The starting design is an 86-residue helical minibinder that lies against a bacterial C4-type zinc ribbon domain-containing protein, mainly through its third and fourth helices. All structures here are predicted, and every binding outcome is inferred from them, not measured.

Target: MSDNVRLLVQLQDLDIMIREISDPERAKELKTLGFEMTGLERLKTARINLAQSIETRWLVIYERLAKKHGRAVVPVEDKTCLGCFQGLPGSFYSEISAHQPVKICENCGRILYLLSR

Starting design: MTLKELLDIIEKKSKRLSKEVKEAKSLIKKLESAPKSERGKLKLQIEDKARFIAGVFFMSAKNENDLEIGREGLLNPEKAREDLFS

The two are predicted to dock like this:
Amino acid sequence: MSDNVRLLVQLQDLDIMIREISDPERAKELKTLGFEMTGLERLKTARINLAQSIETRWLVIYERLAKKHGRAVVPVEDKTCLGCFQGLPGSFYSEISAHQPVKICENCGRILYLLSR
Amino acid sequence: MTLKELLDIIEKKSKRLSKEVKEAKSLIKKLESAPKSERGKLKLQIEDKARFIAGVFFMSAKNENDLEIGREGLLNPEKAREDLFS
Repeated sequence: MSDNVRLLVQLQDLDIMIREISDPERAKELKTLGFEMTGLERLKTARINLAQSIETRWLVIYERLAKKHGRAVVPVEDKTCLGCFQGLPGSFYSEISAHQPVKICENCGRILYLLSR
Repeated sequence: MTLKELLDIIEKKSKRLSKEVKEAKSLIKKLESAPKSERGKLKLQIEDKARFIAGVFFMSAKNENDLEIGREGLLNPEKAREDLFS
């Protein structure tokens, strides 16, 4: 996983949590699990700091995809995008192992990540 | 830290999250016997549950050790995801 994609996955995880807290029904569940308002500020601070490390072009693309799909960055499993569940071309794996840092699903436009192995 | 190690640590430290951890572990066990056609969706479900657990633990941490555990689970996903997708 490239450094840019790793940062975007981390950003997405923070944004998903922030969004869940903003949902009144989820906030009620979170309260029973020990949520406190100081914890929300901790998430927002981590998000601000992390976003400063991300190239602006990828942040813009990420924000658009997150708004459109809810989940902008998704894994690849068995040659399949786990965002739209469509197969990926064989050249995708060759390009990932090359010097290219970020790959896009040609079907849904989501940013793709693949763990080493 | 593997996903299983993270879940074990959080379960011991938080009774409030014990049910959520048990659900995550149940999904991991279901994945071990799942057909290939179902594995992708199960892995996403496990990832979602693990993120939720680590996020709540991070938000509710009251000391530096718990903050680091939550940060590791939430902001170092590569190791946890490697265990899930390996």

Along binder helix 3, Lys43 pairs with target Glu77, Leu44 rests on target Pro75 and Leu82, and Glu47 and Asp48 pair with target Arg71. Further on, binder Arg51 forms a salt bridge with target Asp13, while Phe52, Phe58 and Met59 cover a largely nonpolar stretch including target Met17, Ile21, Leu30 and Leu43. Helix 4 reaches target Gln10, Asp13 and Leu115. Each mutant is built on and compared with the best design so far, called the working design.

The K41M+V56L mutant is dropped, as it is predicted to bind worse. Binder Met41 touches target Phe85 just as lysine did. Val56 only grazed target Met17 and Leu30, whereas the larger Leu56 presses on target Leu30 and Phe35. The binder shifts, and its Glu47 loses the salt bridge to target Arg71. The added bulk may displace the helix, though neither edit is tested alone.

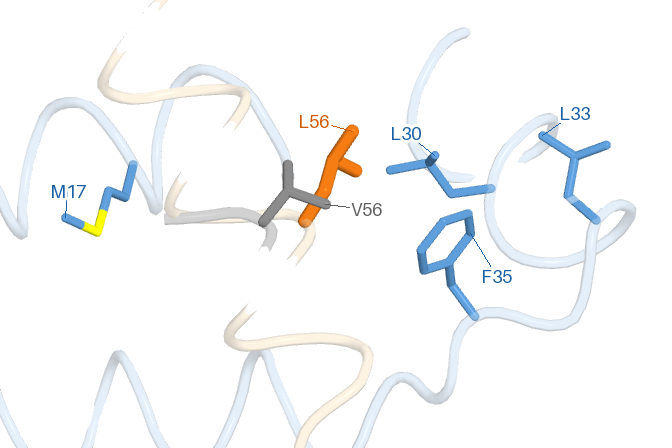
V56L beside target Met17, Leu30 and Phe35, with the old side chain gray, the new one orange and target residues blue. Each close-up shows one of several predicted models, with close polar atoms joined by dashes; the discussion ignores those that don't recur across predictions.

For R51K+A61E, the computed verdict is strongly destabilizing for binding. Binder Lys51 keeps arginine's contacts with target Asp13, Ile16 and Met17, salt bridge included, and Glu61 gains a backbone hydrogen bond to target Arg42. These local contacts do not explain the loss, but the binder also moves, lifting its Leu44 off target Leu82.

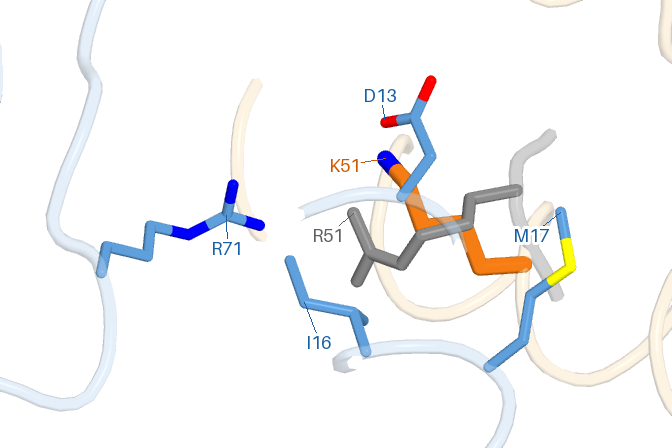
R51K with target Asp13, Ile16, Met17 and Arg71.

What R16K produces is tighter predicted binding, and it enters the working design. In this binder loop, Arg16 lay against target Leu33 and Gly34. Lys16 hydrogen-bonds to the backbone of target Gly34 and reaches Phe35, so the smaller amine tip may suit this target loop better. Elsewhere, binder Met59 picks up target Met37, and binder Arg51 switches its salt bridge from target Asp13 to target Glu20.

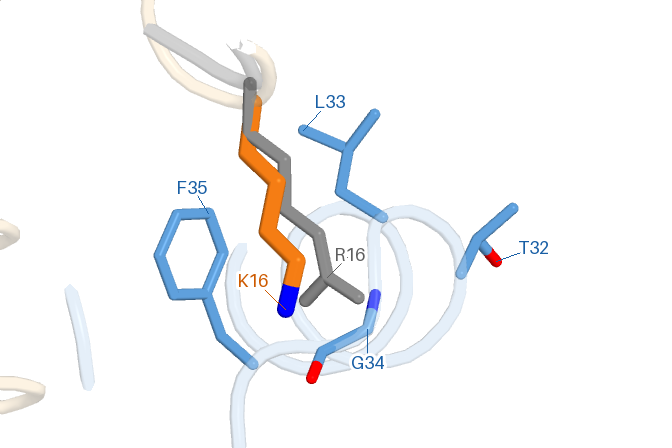
R16K beside target Leu33, Gly34 and Phe35.

When G40N+L44K is present, the binder's hold is expected to loosen sharply. Binder Asn40 reaches target Leu82, which glycine hardly met. Lys44, however, gives up leucine's packing on target Pro75 and Leu82 and brings a positive charge near target Arg71. Trading a nonpolar contact for repulsion is the likelier cause, although Asn40 may contribute.

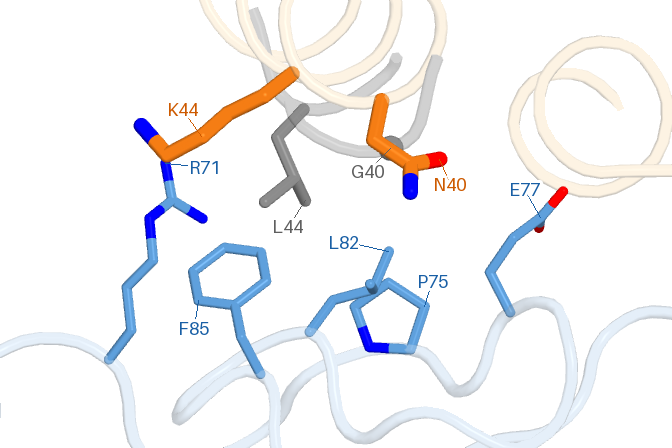
G40N+L44K among target Arg71, Pro75, Glu77 and Leu82.

Predicted affinity after F58L stands below that of the working design. Binder Leu58 retains the backbone hydrogen bond to target Arg42 but loses the ring's packing against target Arg42 and Leu43. Binder Ala61 also loses its backbone bond to that arginine. A flat ring can lie along an arginine side chain, and leucine seems too short to cover the same surface.

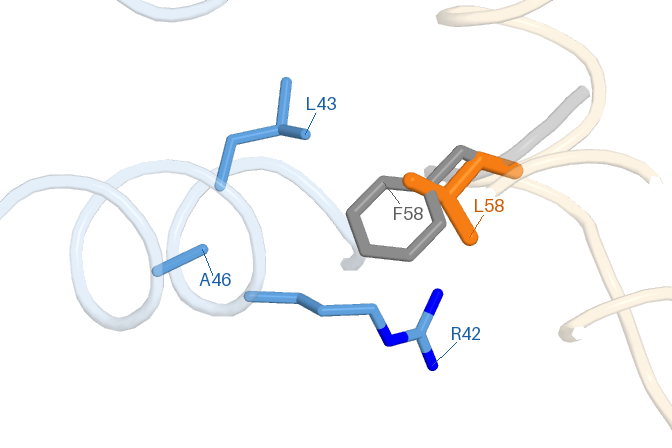
F58L with target Arg42, Leu43 and Ala46.

With K41I+P77F+S86A, the modelled complex seems more tightly bound, and all three edits are carried forward. Binder Ile41 keeps the contact with target Phe85, now with a wholly nonpolar side chain. Phe77 gives up proline's packing on target Val9 and Gln10 and only brushes Asp13, while Ala86, like serine, scarcely reaches target Arg117. The benefit may be indirect: binder Arg51 returns from target Glu20 to Asp13, and both it and binder Leu74 settle on target Met17. No single edit can be credited.

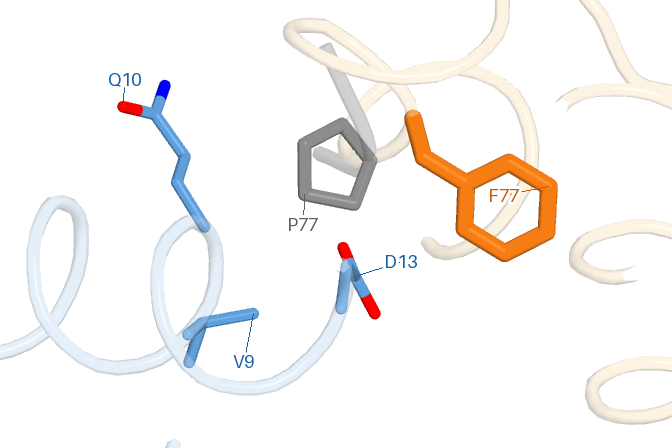
P77F near target Val9, Gln10 and Asp13.

The R51S mutant is dropped, with far worse predicted binding. Binder Arg51 stretched across target Asp13, Ile16 and Met17 and formed a salt bridge with the aspartate. Ser51 keeps only the methionine contact. This lone edit suggests that arginine does two jobs, packing with its long stem and pairing with its charged tip, which together outweigh its closeness to target Arg71.

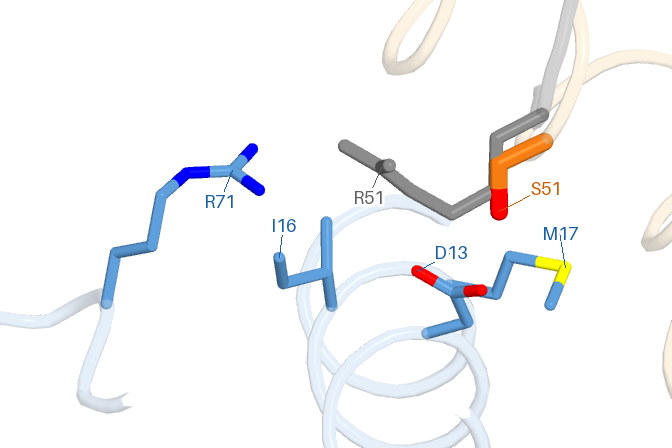
R51S with target Asp13, Ile16, Met17 and Arg71.

The computed verdict on K16R+L17M+R51S is strongly destabilizing for binding. Binder Arg16 keeps the hydrogen bond to target Gly34 but no longer packs against it, and binder Met17 rests on target Phe35 as leucine did. Ser51 loses the salt bridge and merely skims target Asp13 and Met17. Since R51S is so costly alone, it could account for the result without the loop edits.

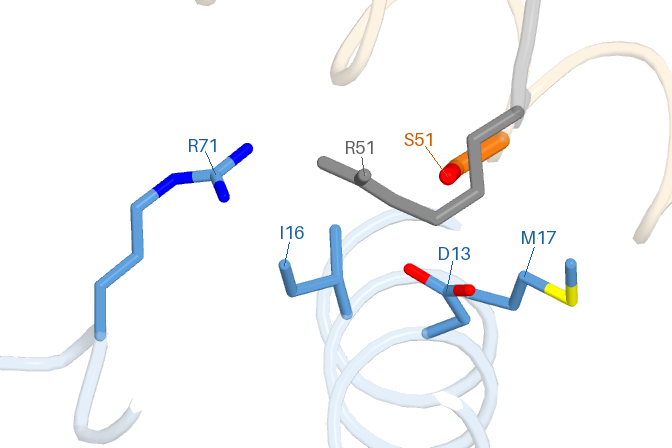
R51S in the triple mutant, with target Asp13, Ile16, Met17 and Arg71.

R51Y+E78L produces weaker predicted binding. Binder Tyr51 still covers target Asp13, Ile16 and Met17, but offers the aspartate a hydrogen bond in place of a salt bridge. Binder Leu78 touches target Arg6 and Gln10 without glutamate's charge pairing to Arg6. Either lost bridge may matter, and the retained packing may be why the penalty is smaller than with serine.

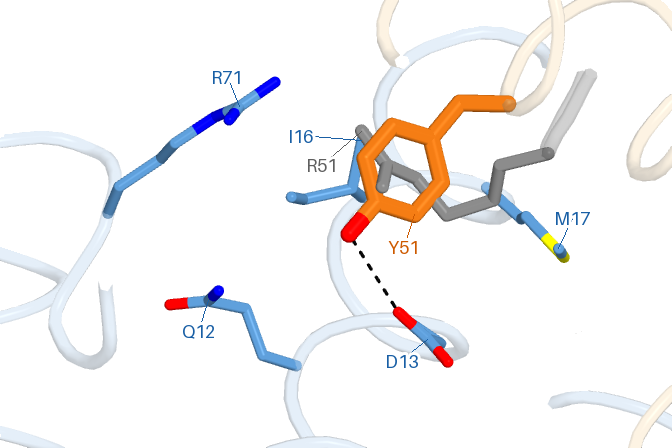
R51Y against target Asp13, Ile16 and Met17.

Provided K43L+M59Q+A61R is present, the binder's hold is predicted to loosen greatly. Binder Leu43 still touches target Glu77 but cannot pair with its charge. Gln59 puts a polar amide among target Ile21, Met37 and Leu43, a setting that probably suits methionine better. Binder positions 59 and 61 both lose their backbone hydrogen bonds to target Arg42. A new salt bridge from binder Arg39 to target Glu77 apparently fails to compensate.

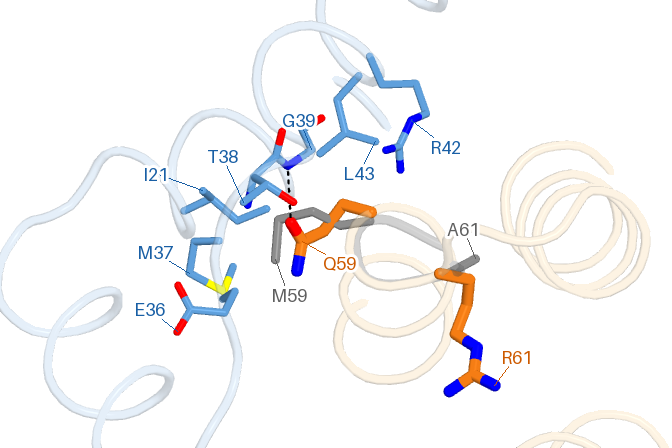
M59Q and A61R near target Ile21, Met37, Arg42 and Leu43.

Computed affinity after K43E+F85T falls below that of the working design. Binder Glu43 faces target Glu77 with a like charge where lysine made a salt bridge. Binder Phe85 spanned target Pro75, Leu82 and Leu115, but the small Thr85 reaches only Leu115, and binder Leu44 slips off target Pro75 too. Both the repulsion and the thinner nonpolar cover are plausible costs.

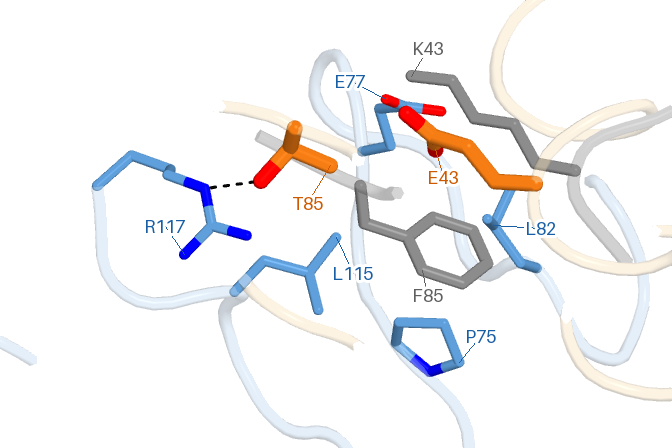
K43E+F85T with target Pro75, Glu77, Leu82 and Leu115.

With M59F+G73S, the predicted complex looks more tightly bound, and the pair joins the working design. Binder Met59 touched target Ile21, Gly39 and Leu40. Phe59 nestles among target Met17, Ile21, Leu30, Met37 and Leu43, and its backbone now bonds to that of target Gly39 instead of to Arg42. Binder position 73 makes no lasting target contact before or after. Better filling of the hydrophobic pocket is the natural reading, though replacing a glycine could also steady helix 4.

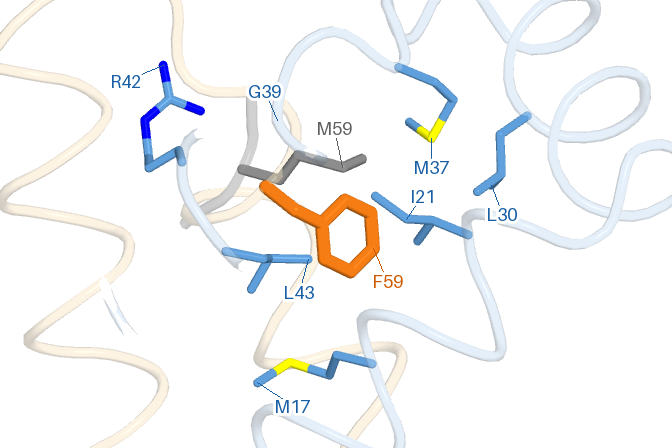
M59F among target Met17, Ile21, Leu30, Met37 and Leu43.

The F57Y mutant brings no clear gain or loss in predicted binding and is not kept. Neither ring at binder position 57 stays in contact with the target, so the added hydroxyl has no evident partner there. Salt bridges appear from binder Lys36 to target Asp78 and from binder Glu82 to target Arg6, without apparent benefit.

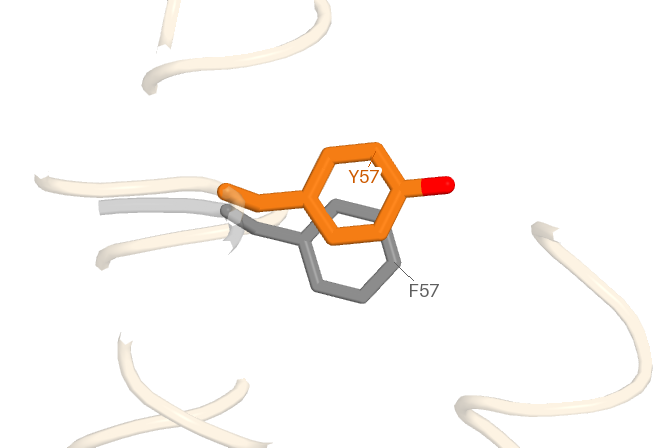
F57Y on the binder, with no target residue near enough to draw.

For G55A, the modelled verdict is destabilizing for binding. Binder Gly55 hardly met target Met17, whereas Ala55 rests on it, and binder Phe59 loses its own contact with that methionine. Alanine usually favors a helix, but here even a methyl group may take up room needed for close approach.

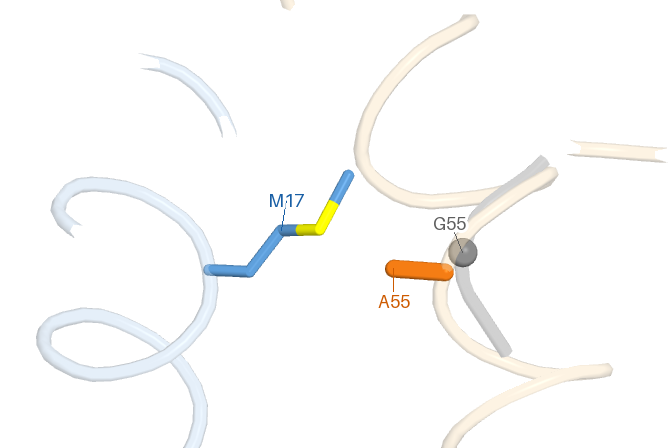
G55A next to target Met17.

What E47I produces is much weaker predicted binding. Binder Glu47 paired with target Arg71 despite lying near the like-charged target Asp13. Ile47 finds no stable partner. Further along the helix, binder Phe58 loses its hydrogen bond to target Arg42 and its packing on Leu43, and binder Phe59 leaves target Met17. The salt bridge may therefore help seat the whole helix.

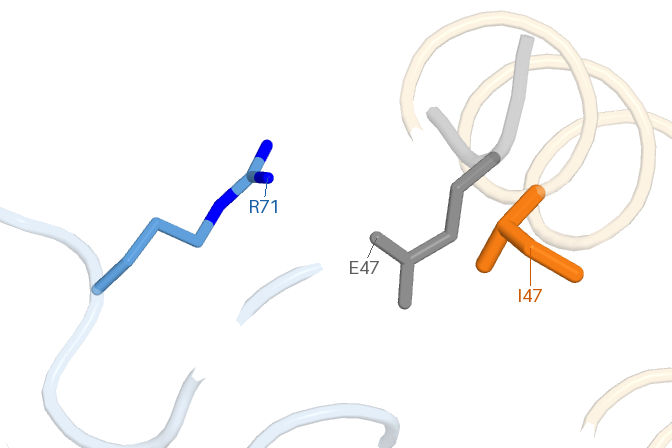
E47I next to target Arg71.

Once L44M+R81F+F85I is present, the binder's hold is expected to loosen markedly. Binder Met44 preserves leucine's contacts with target Pro75 and Leu82. Phe81 exchanges a salt bridge with target Asp13 for packing on target Leu115, and Ile85 keeps Leu115 but loses target Pro75 and Leu82. The binder shifts, separating its Glu47 from target Arg71 and its Lys16 and Leu17 from target Phe35. The helix 4 edits look more responsible, but neither is isolated.

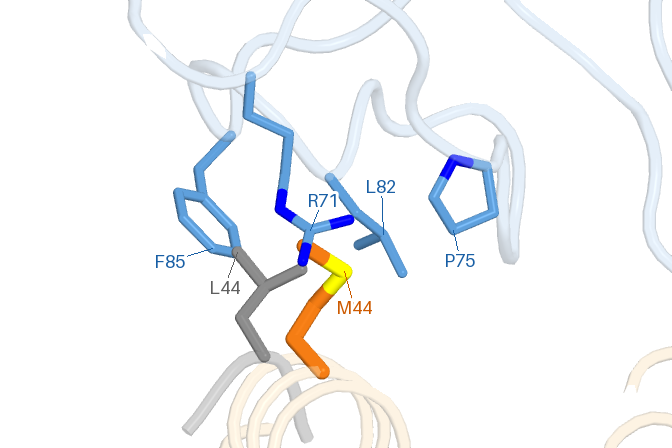
L44M with target Arg71, Pro75, Leu82 and Phe85.

Predicted affinity after F59H+F77V stands far below that of the working design. Binder His59 stays in the pocket and adds a backbone hydrogen bond with target Thr38, but lacks phenylalanine's contacts with target Met17 and Leu30. Binder position 77 only grazes target Asp13 with either side chain. Burying a polar ring among nonpolar residues is the likelier cost, although valine could also unsettle helix 4.

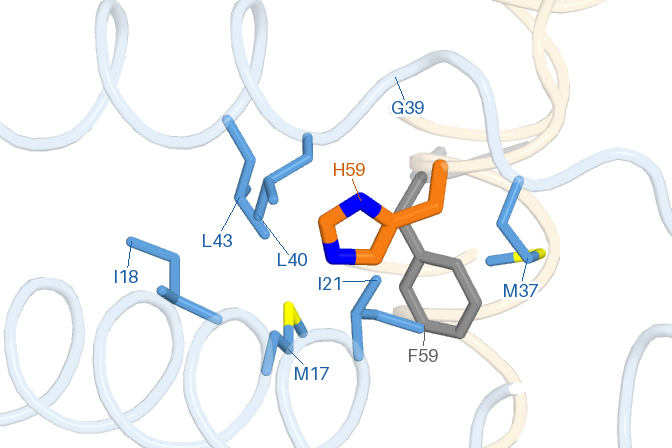
F59H among target Met17, Ile21, Met37, Gly39 and Leu43.

The best design overall is the working design carrying R16K+K41I+M59F+G73S+P77F+S86A. It is predicted to bind far better than the start, and its interface is modelled with confidence.

Final design: MTLKELLDIIEKKSKKLSKEVKEAKSLIKKLESAPKSERGILKLQIEDKARFIAGVFFFSAKNENDLEIGRESLLNFEKAREDLFA

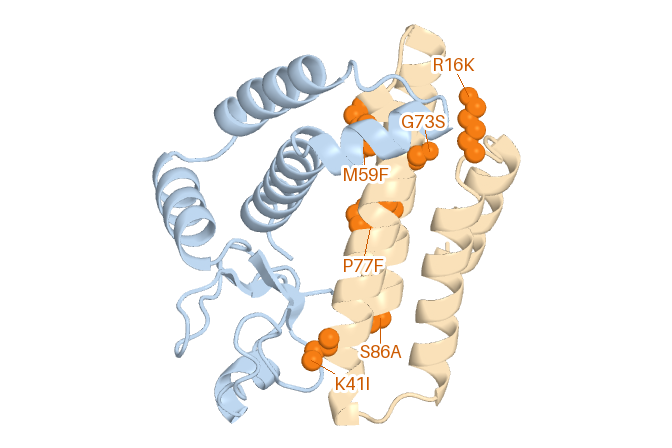
The final complex, with the target pale blue, the binder pale orange and side chains that differ from the start as orange spheres.

The predictions favor a binder whose third helix places charge pairs between two nonpolar patches. In the middle, they favor glutamate at binder position 47, facing target Arg71, and arginine at 51, reaching target Asp13 across Ile16 and Met17. Single edits support both. Binder Lys43 opposite target Glu77 and binder Arg81 opposite target Asp13 also look useful, though that evidence comes from combined edits.

On one side, the models prefer phenylalanine at binder position 58, against target Arg42 and Leu43, and at 59, in the pocket lined by target Met17, Ile21, Leu30 and Met37. Nearby, glycine at binder position 55 appears to leave needed room, and lysine at 16 engages target Gly34 and Phe35. On the other side, they prefer large nonpolar residues, binder Leu44 and Phe85, over target Pro75 and Leu82.

The predictions disfavor polar side chains at binder position 59, smaller ones at 51, 58 or 85, added bulk at 55, and swaps that put a like charge beside target Arg71 or Glu77. An extra contact is not enough by itself, since several mutants gain one while losing established packing or salt bridges, and are predicted to bind more weakly.